The site on this target, a bacterial GIY-YIG domain-containing protein, poses a problem of mixed chemistry. Lysines, arginines and acidic side chains lie close together across helices, strands and loops, with only scattered hydrophobic residues among them. A binder has to cover this surface while compensating the charged groups for the water they lose.

The target sequence is: MAGKKSGSFNKDGIEGLAKDKPVVYEIQNKKGDPLYVGVAKRGRVEDRLKEHLPGGADPIRGGAKVKIQQKSRISDAEKAEARAIKNKQPPQNKKGK

The binder is a nanobody (VHH), which starts as: QVQLVETGGGLVQAGGSLRLSCAASGNISSLYRMGWFRQAPGKQRELVAAITRAGAAFYADSVKGRFTISRDNTKGSVYLQMNSLKPEDTAVYYCAAADLDSPSSSYQYWGRGTQVTVSS

Modelled complex:
Amino acid sequence: MAGKKSGSFNKDGIEGLAKDKPVVYEIQNKKGDPLYVGVAKRGRVEDRLKEHLPGGADPIRGGAKVKIQQKSRISDAEKAEARAIKNKQPPQNKKGK
Amino acid sequence: QVQLVETGGGLVQAGGSLRLSCAASGNISSLYRMGWFRQAPGKQRELVAAITRAGAAFYADSVKGRFTISRDNTKGSVYLQMNSLKPEDTAVYYCAAADLDSPSSSYQYWGRGTQVTVSS
């Protein structure tokens, strides 16, 4: 089965996401407001997002949902990340994360 | 391994400008985020500015509008243009870099630093 492009921002939701390609991801609060945008290489999607959970190495506060877009190359994900940060100004990216 | 070397520090009067450069060498193709930190005597090291490989830039509030970070991925260089300098900007400035696989708040590679002194 193909992995999902969105889920709850917890272990189970993250484990259900598509993981066979690089992604740009957006962590959102309950209202759908963007909190943080990031990227992950193929094979790193679950681990990278889990680092953002409470108790992880790089937690994102207030996260309730996560959405991903798969890209062919990590460089495409990085370009999408930069555009999303510029356009959406997620508050937790502003601190140099 | 990656090595980072800062240049461009010095003594400048308040209101003046300096441009810092950082040259990276070694396995630079893996570098995702590069940035500048500073540390004044007796204070904690703080992020000044950071920039991703695709050009997303981040600034400390205290330097917004005065400092500009830029990056040349071909050379593996990062630059900090510092305008309207204040005595409070006096510090050792460090170049830092992180691989994509690292946590976003971690920097694994650090330069030795360059002194910036702003006199009134």

Residues are numbered sequentially along each chain, not by an antibody scheme. Every structure and binding effect here is inferred by computation, and none is measured. Each mutant is compared with the parent, the best design up to that point. Swaps are always in the binder, mostly in its three binding loops, CDR1 to CDR3.

## Mutant 1: position 100

Changing leucine 100 to tryptophan in CDR3 makes predicted binding much weaker. The parent's leucine rests against the target's Lys41 and Ile74, whereas the mutant cannot be placed reliably on the target. A broad, rigid indole may be a poor fit for this small nonpolar patch. The starting design remains the parent.

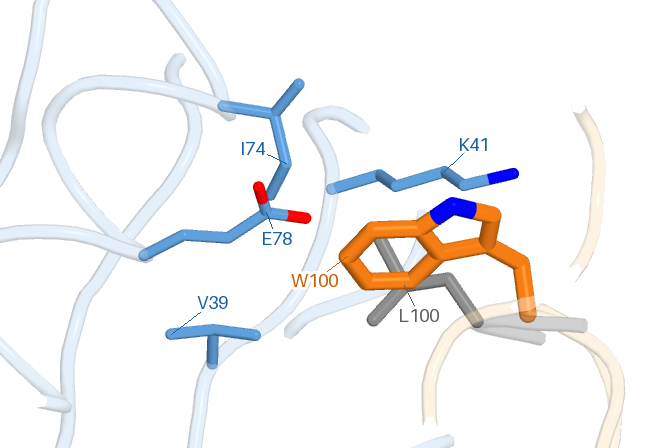
Leucine 100 to tryptophan near target Val39, Lys41, Ile74 and Glu78, with the old side chain gray, the new one orange and target residues blue. Each close-up shows one of several predicted models, with close polar atoms joined by dashes; a bond that most other predictions lack is treated as absent in the text.

## Mutant 2: positions 33, 59 and 105

With arginine 33 to lysine, tyrosine 59 to leucine and serine 105 to glutamate, predicted binding is weaker. In CDR1, Arg33 only grazes the target's Gly96, while the lysine hydrogen-bonds to the backbone of target Lys97. The new glutamate brushes target Lys95 and Gly96, and position 59 makes no lasting contact either way. Binder Ser104 also gains a hydrogen bond to target Arg48. These gains do not explain the decline, and the swaps are dropped.

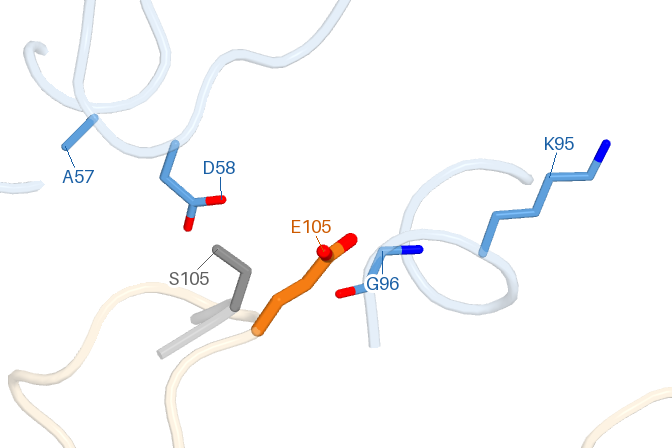
Serine 105 to glutamate, with target Ala57, Asp58, Lys95 and Gly96.

## Mutant 3: positions 32, 54 and 105

This mutant combines tyrosine 32 to tryptophan, alanine 54 to leucine and serine 105 to leucine, and predicted binding falls sharply. In the parent, Tyr32 lies against target Glu78 and hydrogen-bonds to Glu81, while Ala54 of CDR2 meets Glu78 and Lys79 on the same target helix. No convincing complex forms after the swaps. Crowding at the helix is plausible, but no single swap can be blamed, and none is kept.

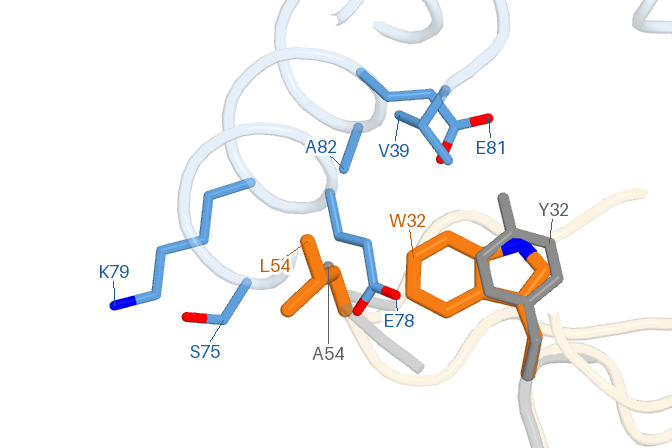
Alanine 54 to leucine and tyrosine 32 to tryptophan, overlaid on the parent's pose near target Glu78, Lys79 and Glu81.

## Mutant 4: position 32

Swapping tyrosine 32 to histidine leaves predicted binding essentially unchanged. Histidine keeps both the contact with target Glu78 and the hydrogen bond to Glu81. Each side chain offers a flat ring and a hydrogen-bond donor, which probably explains the tie. The parent keeps its tyrosine.

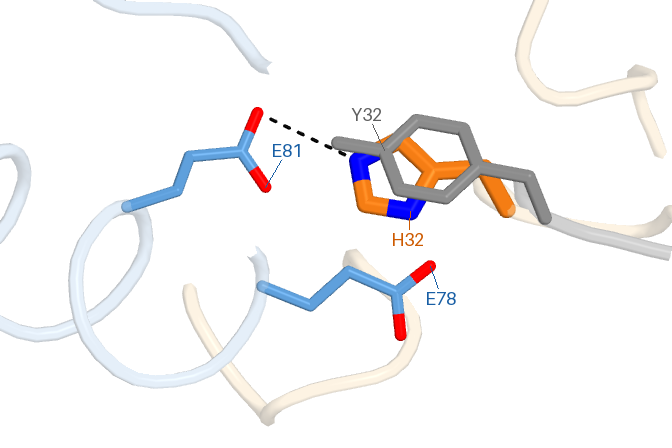
Tyrosine 32 to histidine beside target Glu78 and Glu81.

## Mutant 5: position 100

For leucine 100 to methionine, predicted binding is weaker. Methionine still meets the target's Lys41 and Ile74 and also reaches Val39 and Glu78, so lost contact is not the explanation. Its flexible chain may cost more to hold still than compact, branched leucine, which stays.

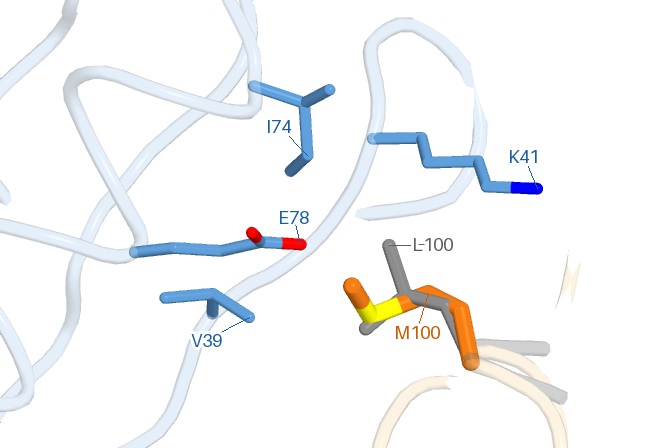
Leucine 100 to methionine among target Val39, Lys41, Ile74 and Glu78.

## Mutant 6: position 54

A single swap, alanine 54 to tryptophan, gives far weaker predicted binding. The alanine's methyl group already lies against target Glu78 and Lys79, and with tryptophan no dependable binding mode emerges. This suggests that CDR2 sits too close to the helix to admit a large ring. Alanine is retained.

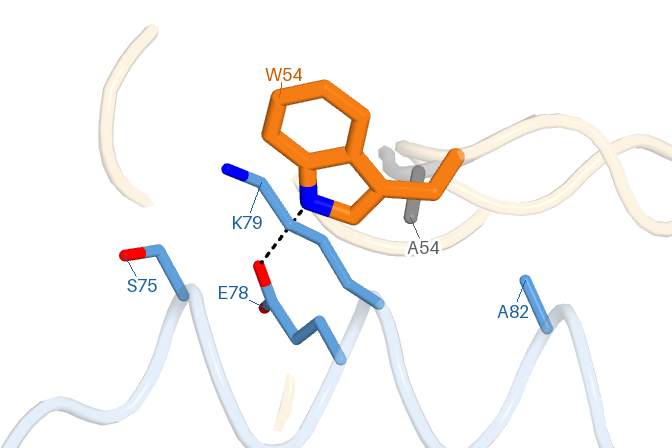
Alanine 54 to tryptophan, with target Ser75, Glu78, Lys79 and Ala82.

## Mutant 7: positions 33, 54 and 59

When arginine 33 to tyrosine, alanine 54 to glycine and tyrosine 59 to arginine come together, predicted binding is much weaker. Of the original residues, only Ala54 has substantial contact, with target Glu78 and Lys79. The mutant's placement is too uncertain to interpret, and residues that scarcely touch the target may still support the loops. The cause is unresolved and the parent stands.

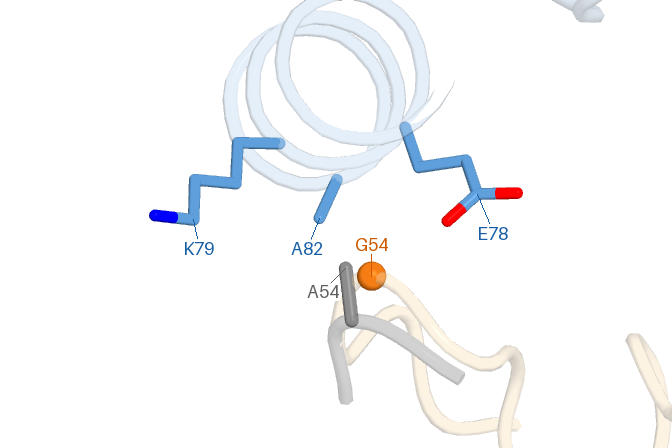
Alanine 54 to glycine near target Glu78, Lys79 and Ala82.

## Mutant 8: positions 100, 104 and 107

Three CDR3 swaps, leucine 100 to alanine, serine 104 to alanine and tyrosine 107 to arginine, greatly weaken predicted binding. Ala100 leaves the target's Lys41 and Ile74 and merely skims Arg44. Ala104 loses the serine's hydrogen bonds to target Asp58 and its contact with Lys97, and Arg107 finds no steady partner. The binder shifts, gaining contact between its Tyr32 and target Glu81 but losing the salt bridge from its Asp101 to target Arg44. Removing several anchors at once probably loosens the loop. The mutant is discarded.

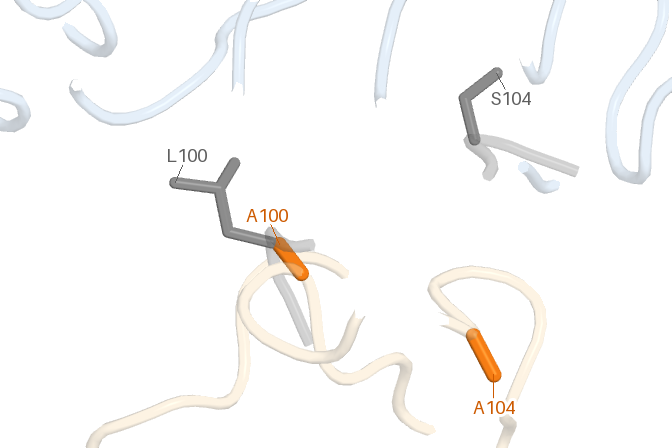
Serine 104 to alanine and leucine 100 to alanine, with the parent overlaid on the new pose and no target residue near enough to draw.

## Mutant 9: positions 54, 106 and 107

Here the swaps are alanine 54 to tyrosine, serine 106 to aspartate and tyrosine 107 to phenylalanine. Predicted binding is far weaker, and no credible complex emerges. The parent's Ser106 and Tyr107 have little to do with the target, so suspicion falls on the ring at 54, next to target Glu78 and Lys79. That would echo mutant 6, although it is not isolated here. Nothing carries forward.

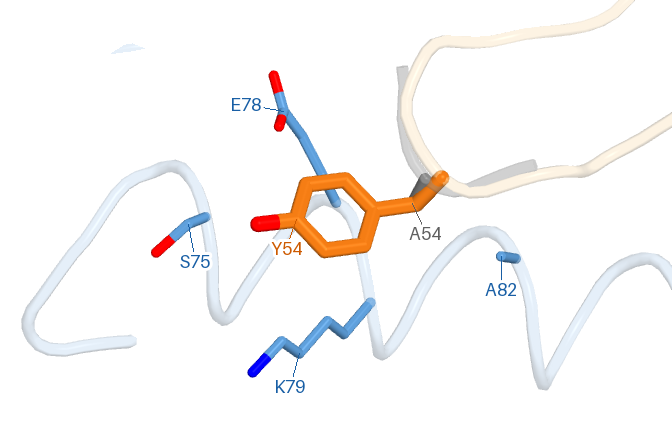
Alanine 54 to tyrosine, with target Ser75, Glu78, Lys79 and Ala82.

## Mutant 10: position 56

Changing alanine 56 to glycine in CDR2 makes predicted binding stronger. The alanine presses on target Ala82, whereas glycine only brushes Ala82 and Ile85. The gains appear elsewhere: the backbone of binder Ala57 hydrogen-bonds to target Gln89, and framework Asp61 forms a salt bridge with target Lys94. Binder Arg53 stops packing against target Glu78 but keeps its salt bridge there. Losing the methyl group, or gaining backbone freedom, may let the loop settle better. This mutant becomes the parent.

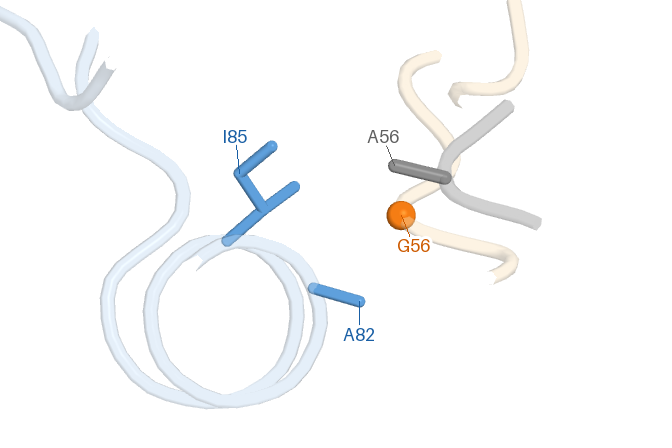
Alanine 56 to glycine opposite target Ala82 and Ile85.

## Mutant 11: positions 53, 58 and 100

Combining arginine 53 to histidine, phenylalanine 58 to lysine and leucine 100 to tryptophan weakens predicted binding severely. The swaps disturb the salt bridge to target Glu78, the packing on Ile85, Asn93 and Lys94, and the contact with Lys41 and Ile74, respectively. No reliable pose remains. Since Trp100 was damaging alone in mutant 1, this says little about the other two swaps. All are dropped.

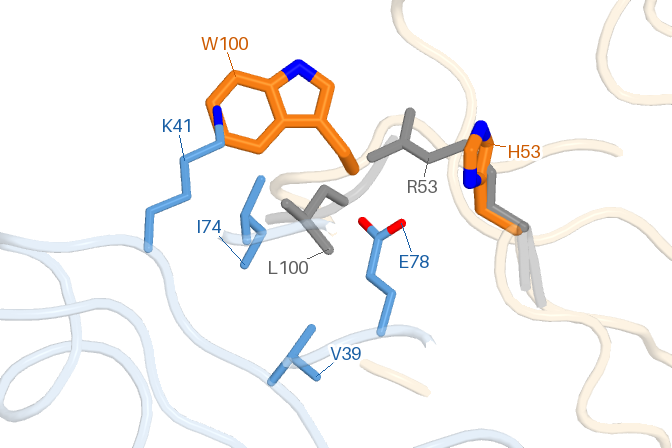
Leucine 100 to tryptophan and arginine 53 to histidine, overlaid on the parent's pose with target Val39, Lys41, Ile74 and Glu78.

## Mutant 12: position 58

With phenylalanine 58 to asparagine alone, predicted binding is much weaker. The parent's CDR2 ring covers the target's Ile85, Asn93 and Lys94, and without it the binder has no well-defined placement. A small polar amide probably cannot replace that broad nonpolar contact with isoleucine and the hydrocarbon stem of lysine. Phenylalanine stays.

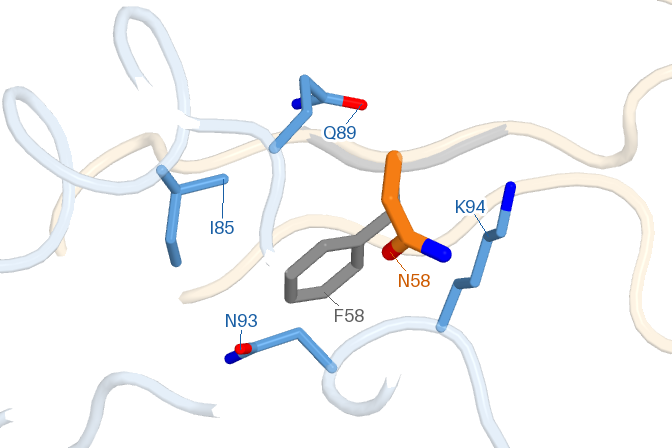
Phenylalanine 58 to asparagine, overlaid on the parent's pose near target Ile85, Gln89, Asn93 and Lys94.

## Mutant 13: position 106

Swapping serine 106 to proline brings a steep drop in predicted binding. The serine has no persistent target contact, so contacts do not explain why the complex becomes uncertain. Proline restricts the backbone and removes its amide hydrogen, which may distort CDR3 at this point. The swap is not kept.

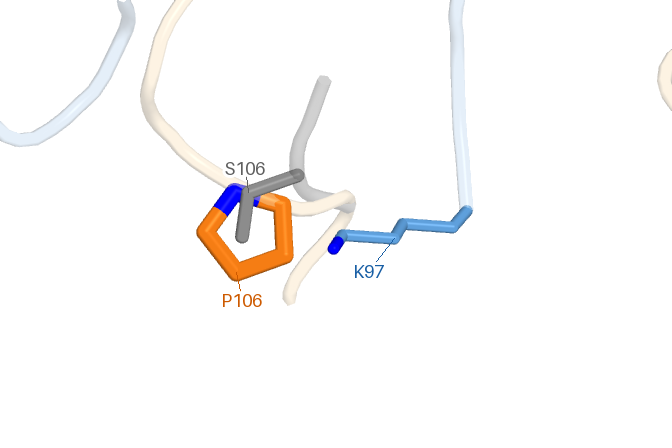
Serine 106 to proline, overlaid on the parent's pose near target Lys97.

## Mutant 14: position 54

On its own, alanine 54 to glycine leaves predicted binding about level. Alanine's packing on target Glu78 and Lys79 gives way to a light touch on Glu78 and Ala82. Meanwhile, binder Arg53 again lies against Glu78 and binder Ser105 meets target Lys95, perhaps compensating. This points toward the other swaps in mutant 7, though that had a different parent. Ala54 remains.

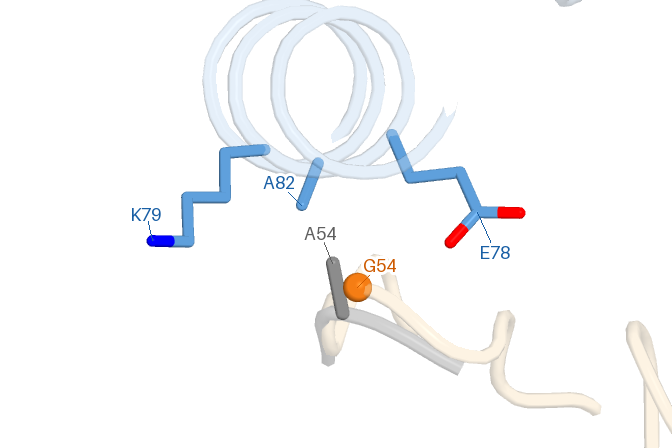
Alanine 54 to glycine beside target Glu78, Lys79 and Ala82.

## Mutant 15: positions 54, 56 and 105

The set of alanine 54 to leucine, glycine 56 to phenylalanine and serine 105 to asparagine makes predicted binding far weaker. The parent's small residues at 54 and 56 face the target helix from Glu78 to Ile85, and its Ser105 shares a backbone hydrogen bond with target Lys97. The mutant finds no trustworthy pose. Added bulk against the helix is the likely cause, and the parent is unchanged.

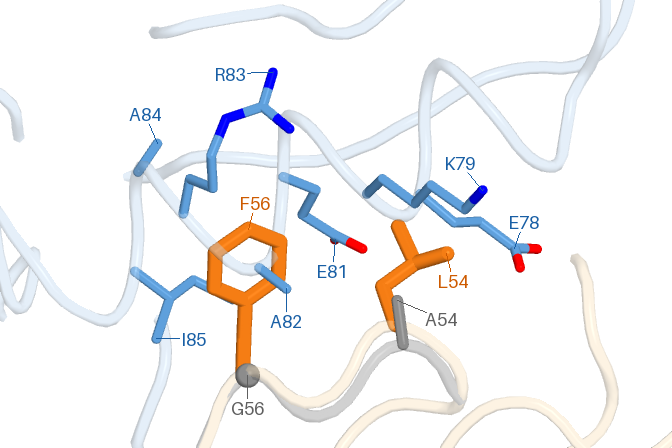
Alanine 54 to leucine and glycine 56 to phenylalanine, overlaid on the parent's pose along target Glu78, Lys79, Ala82 and Ile85.

## Mutant 16: position 104

After serine 104 to aspartate, predicted binding is much weaker. The serine sits against target Tyr36 and hydrogen-bonds to Asp58 through both side chain and backbone. Aspartate would put one negative charge beside another, a likely reason that no convincing complex survives. The swap is dropped.

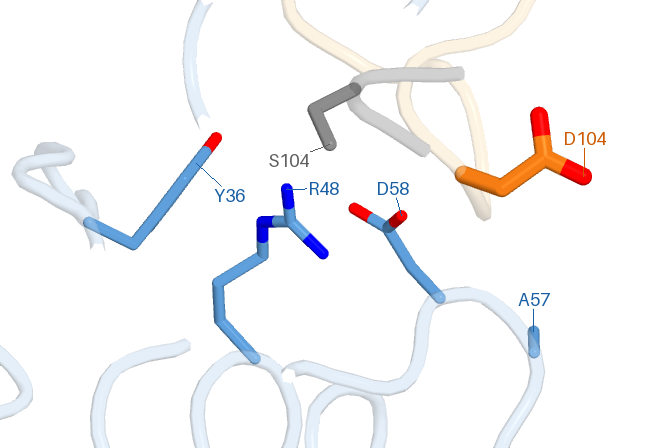
Serine 104 to aspartate, overlaid on the parent's pose with target Tyr36, Arg48, Ala57 and Asp58.

## Mutant 17: position 105

Changing serine 105 to asparagine makes no clear difference to predicted binding. The backbone hydrogen bond to target Lys97 is exchanged for packing against Lys95, apparently an even trade. This strengthens the case that the CDR2 swaps drove the loss in mutant 15. The parent keeps serine.

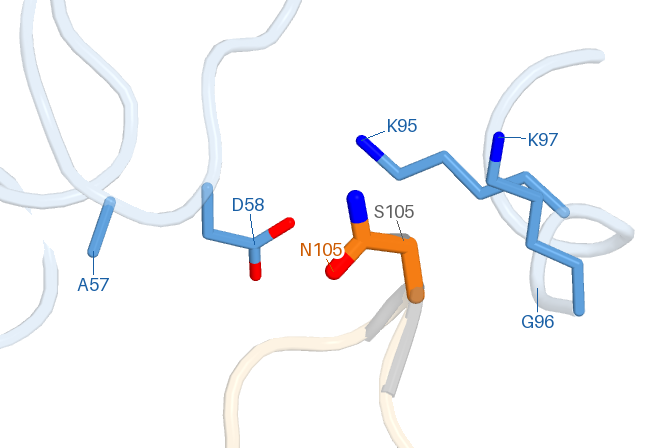
Serine 105 to asparagine near target Asp58, Lys95, Gly96 and Lys97.

## Mutant 18: position 100

Leucine 100 to tryptophan, now on the Gly56 parent, gives far weaker predicted binding. This time the contacts can be read. The indole meets target Val39 as well as Lys41 and Ile74, and binder Tyr32 also reaches Val39. However, binder Asp101 loses its salt bridge to target Arg44, Pro103 leaves target Asp58, and Ser104 leaves target Tyr36. The ring seems to fit at the expense of the rest of CDR3, and leucine stays.

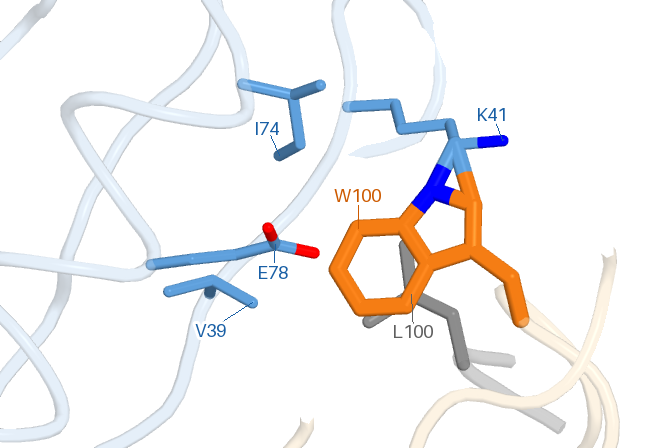
Leucine 100 to tryptophan among target Val39, Lys41, Ile74 and Glu78.

## Mutant 19: positions 104, 106 and 107

With serine 104 to proline, serine 106 to valine and tyrosine 107 to phenylalanine, predicted binding is stronger. Pro104 gives up the serine's hydrogen bonds but nestles against the target's Tyr36, Arg48, His52 and Asp58. Where the old residues had no steady contact, Val106 grazes target Ala57 and Lys97, and Phe107 forms a backbone hydrogen bond with Lys97.

The binder's Leu100 backbone also bonds to target Arg48, its Tyr32 reaches target Val39, and its Arg53 packs against target Glu78. The Asp101 salt bridge to target Arg44 and the Pro103 contact with target Asp58 are lost, as in mutant 18, so those losses alone cannot decide the outcome. CDR3 appears to settle into a better arrangement, though no one swap can take the credit. All three are kept.

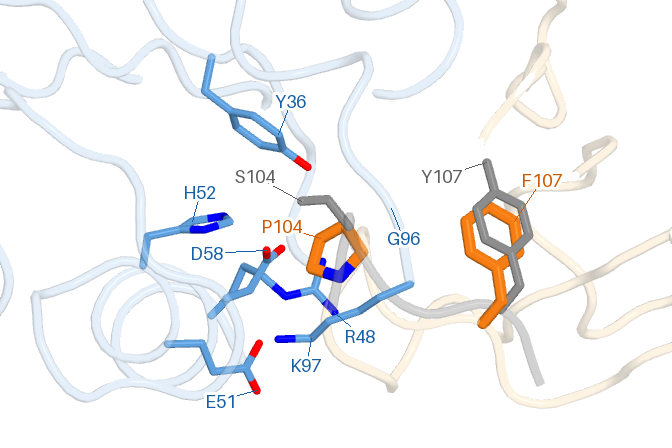
Serine 104 to proline and tyrosine 107 to phenylalanine, with target Tyr36, Arg48, His52, Asp58 and Lys97.

## The resulting design and its site

Mutant 19 is the best design overall, carrying Gly56, Pro104, Val106 and Phe107. Its predicted binding is much stronger than that of the start, and its interface is modelled with confidence.

Its sequence is: QVQLVETGGGLVQAGGSLRLSCAASGNISSLYRMGWFRQAPGKQRELVAAITRAGGAFYADSVKGRFTISRDNTKGSVYLQMNSLKPEDTAVYYCAAADLDSPPSVFQYWGRGTQVTVSS

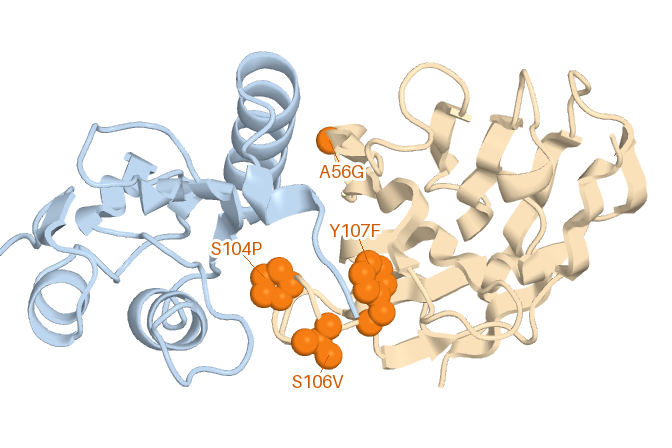
The whole final complex, with the target pale blue, the binder pale orange and side chains that differ from the start as orange spheres.

Along the target helix bearing Glu78 and Glu81, the predictions favor a ring with a hydrogen-bond donor at binder position 32, either tyrosine or histidine, and small residues at 54 and especially 56. Binder Arg53 pairs with target Glu78, although it is never tested alone. Binder position 58 appears to need a broad nonpolar side chain such as phenylalanine over target Ile85 and Lys94. The framework adds the salt bridge from Asp61 to Lys94, and its Leu47 and Phe37 lie along the target's tail from Lys94 to Lys97.

In CDR3, the predictions favor leucine at 100 against target Lys41 and Ile74, with Asp101 alongside pairing with Lys41. Proline at 104, in company with Val106 and Phe107, fills the space by target Tyr36 and His52. Binder Ser105 then supplies the hydrogen bonds to target Asp58, while the loop's backbone bonds to target Arg44, Arg48 and Lys97.

The predictions argue against bulk at 54 and probably 56, a small polar residue at 58, tryptophan or methionine at 100, a negative charge at 104 and proline at 106. Overall, they favor close-fitting loops with well-placed backbone hydrogen bonds over larger side chains that simply touch more of the target.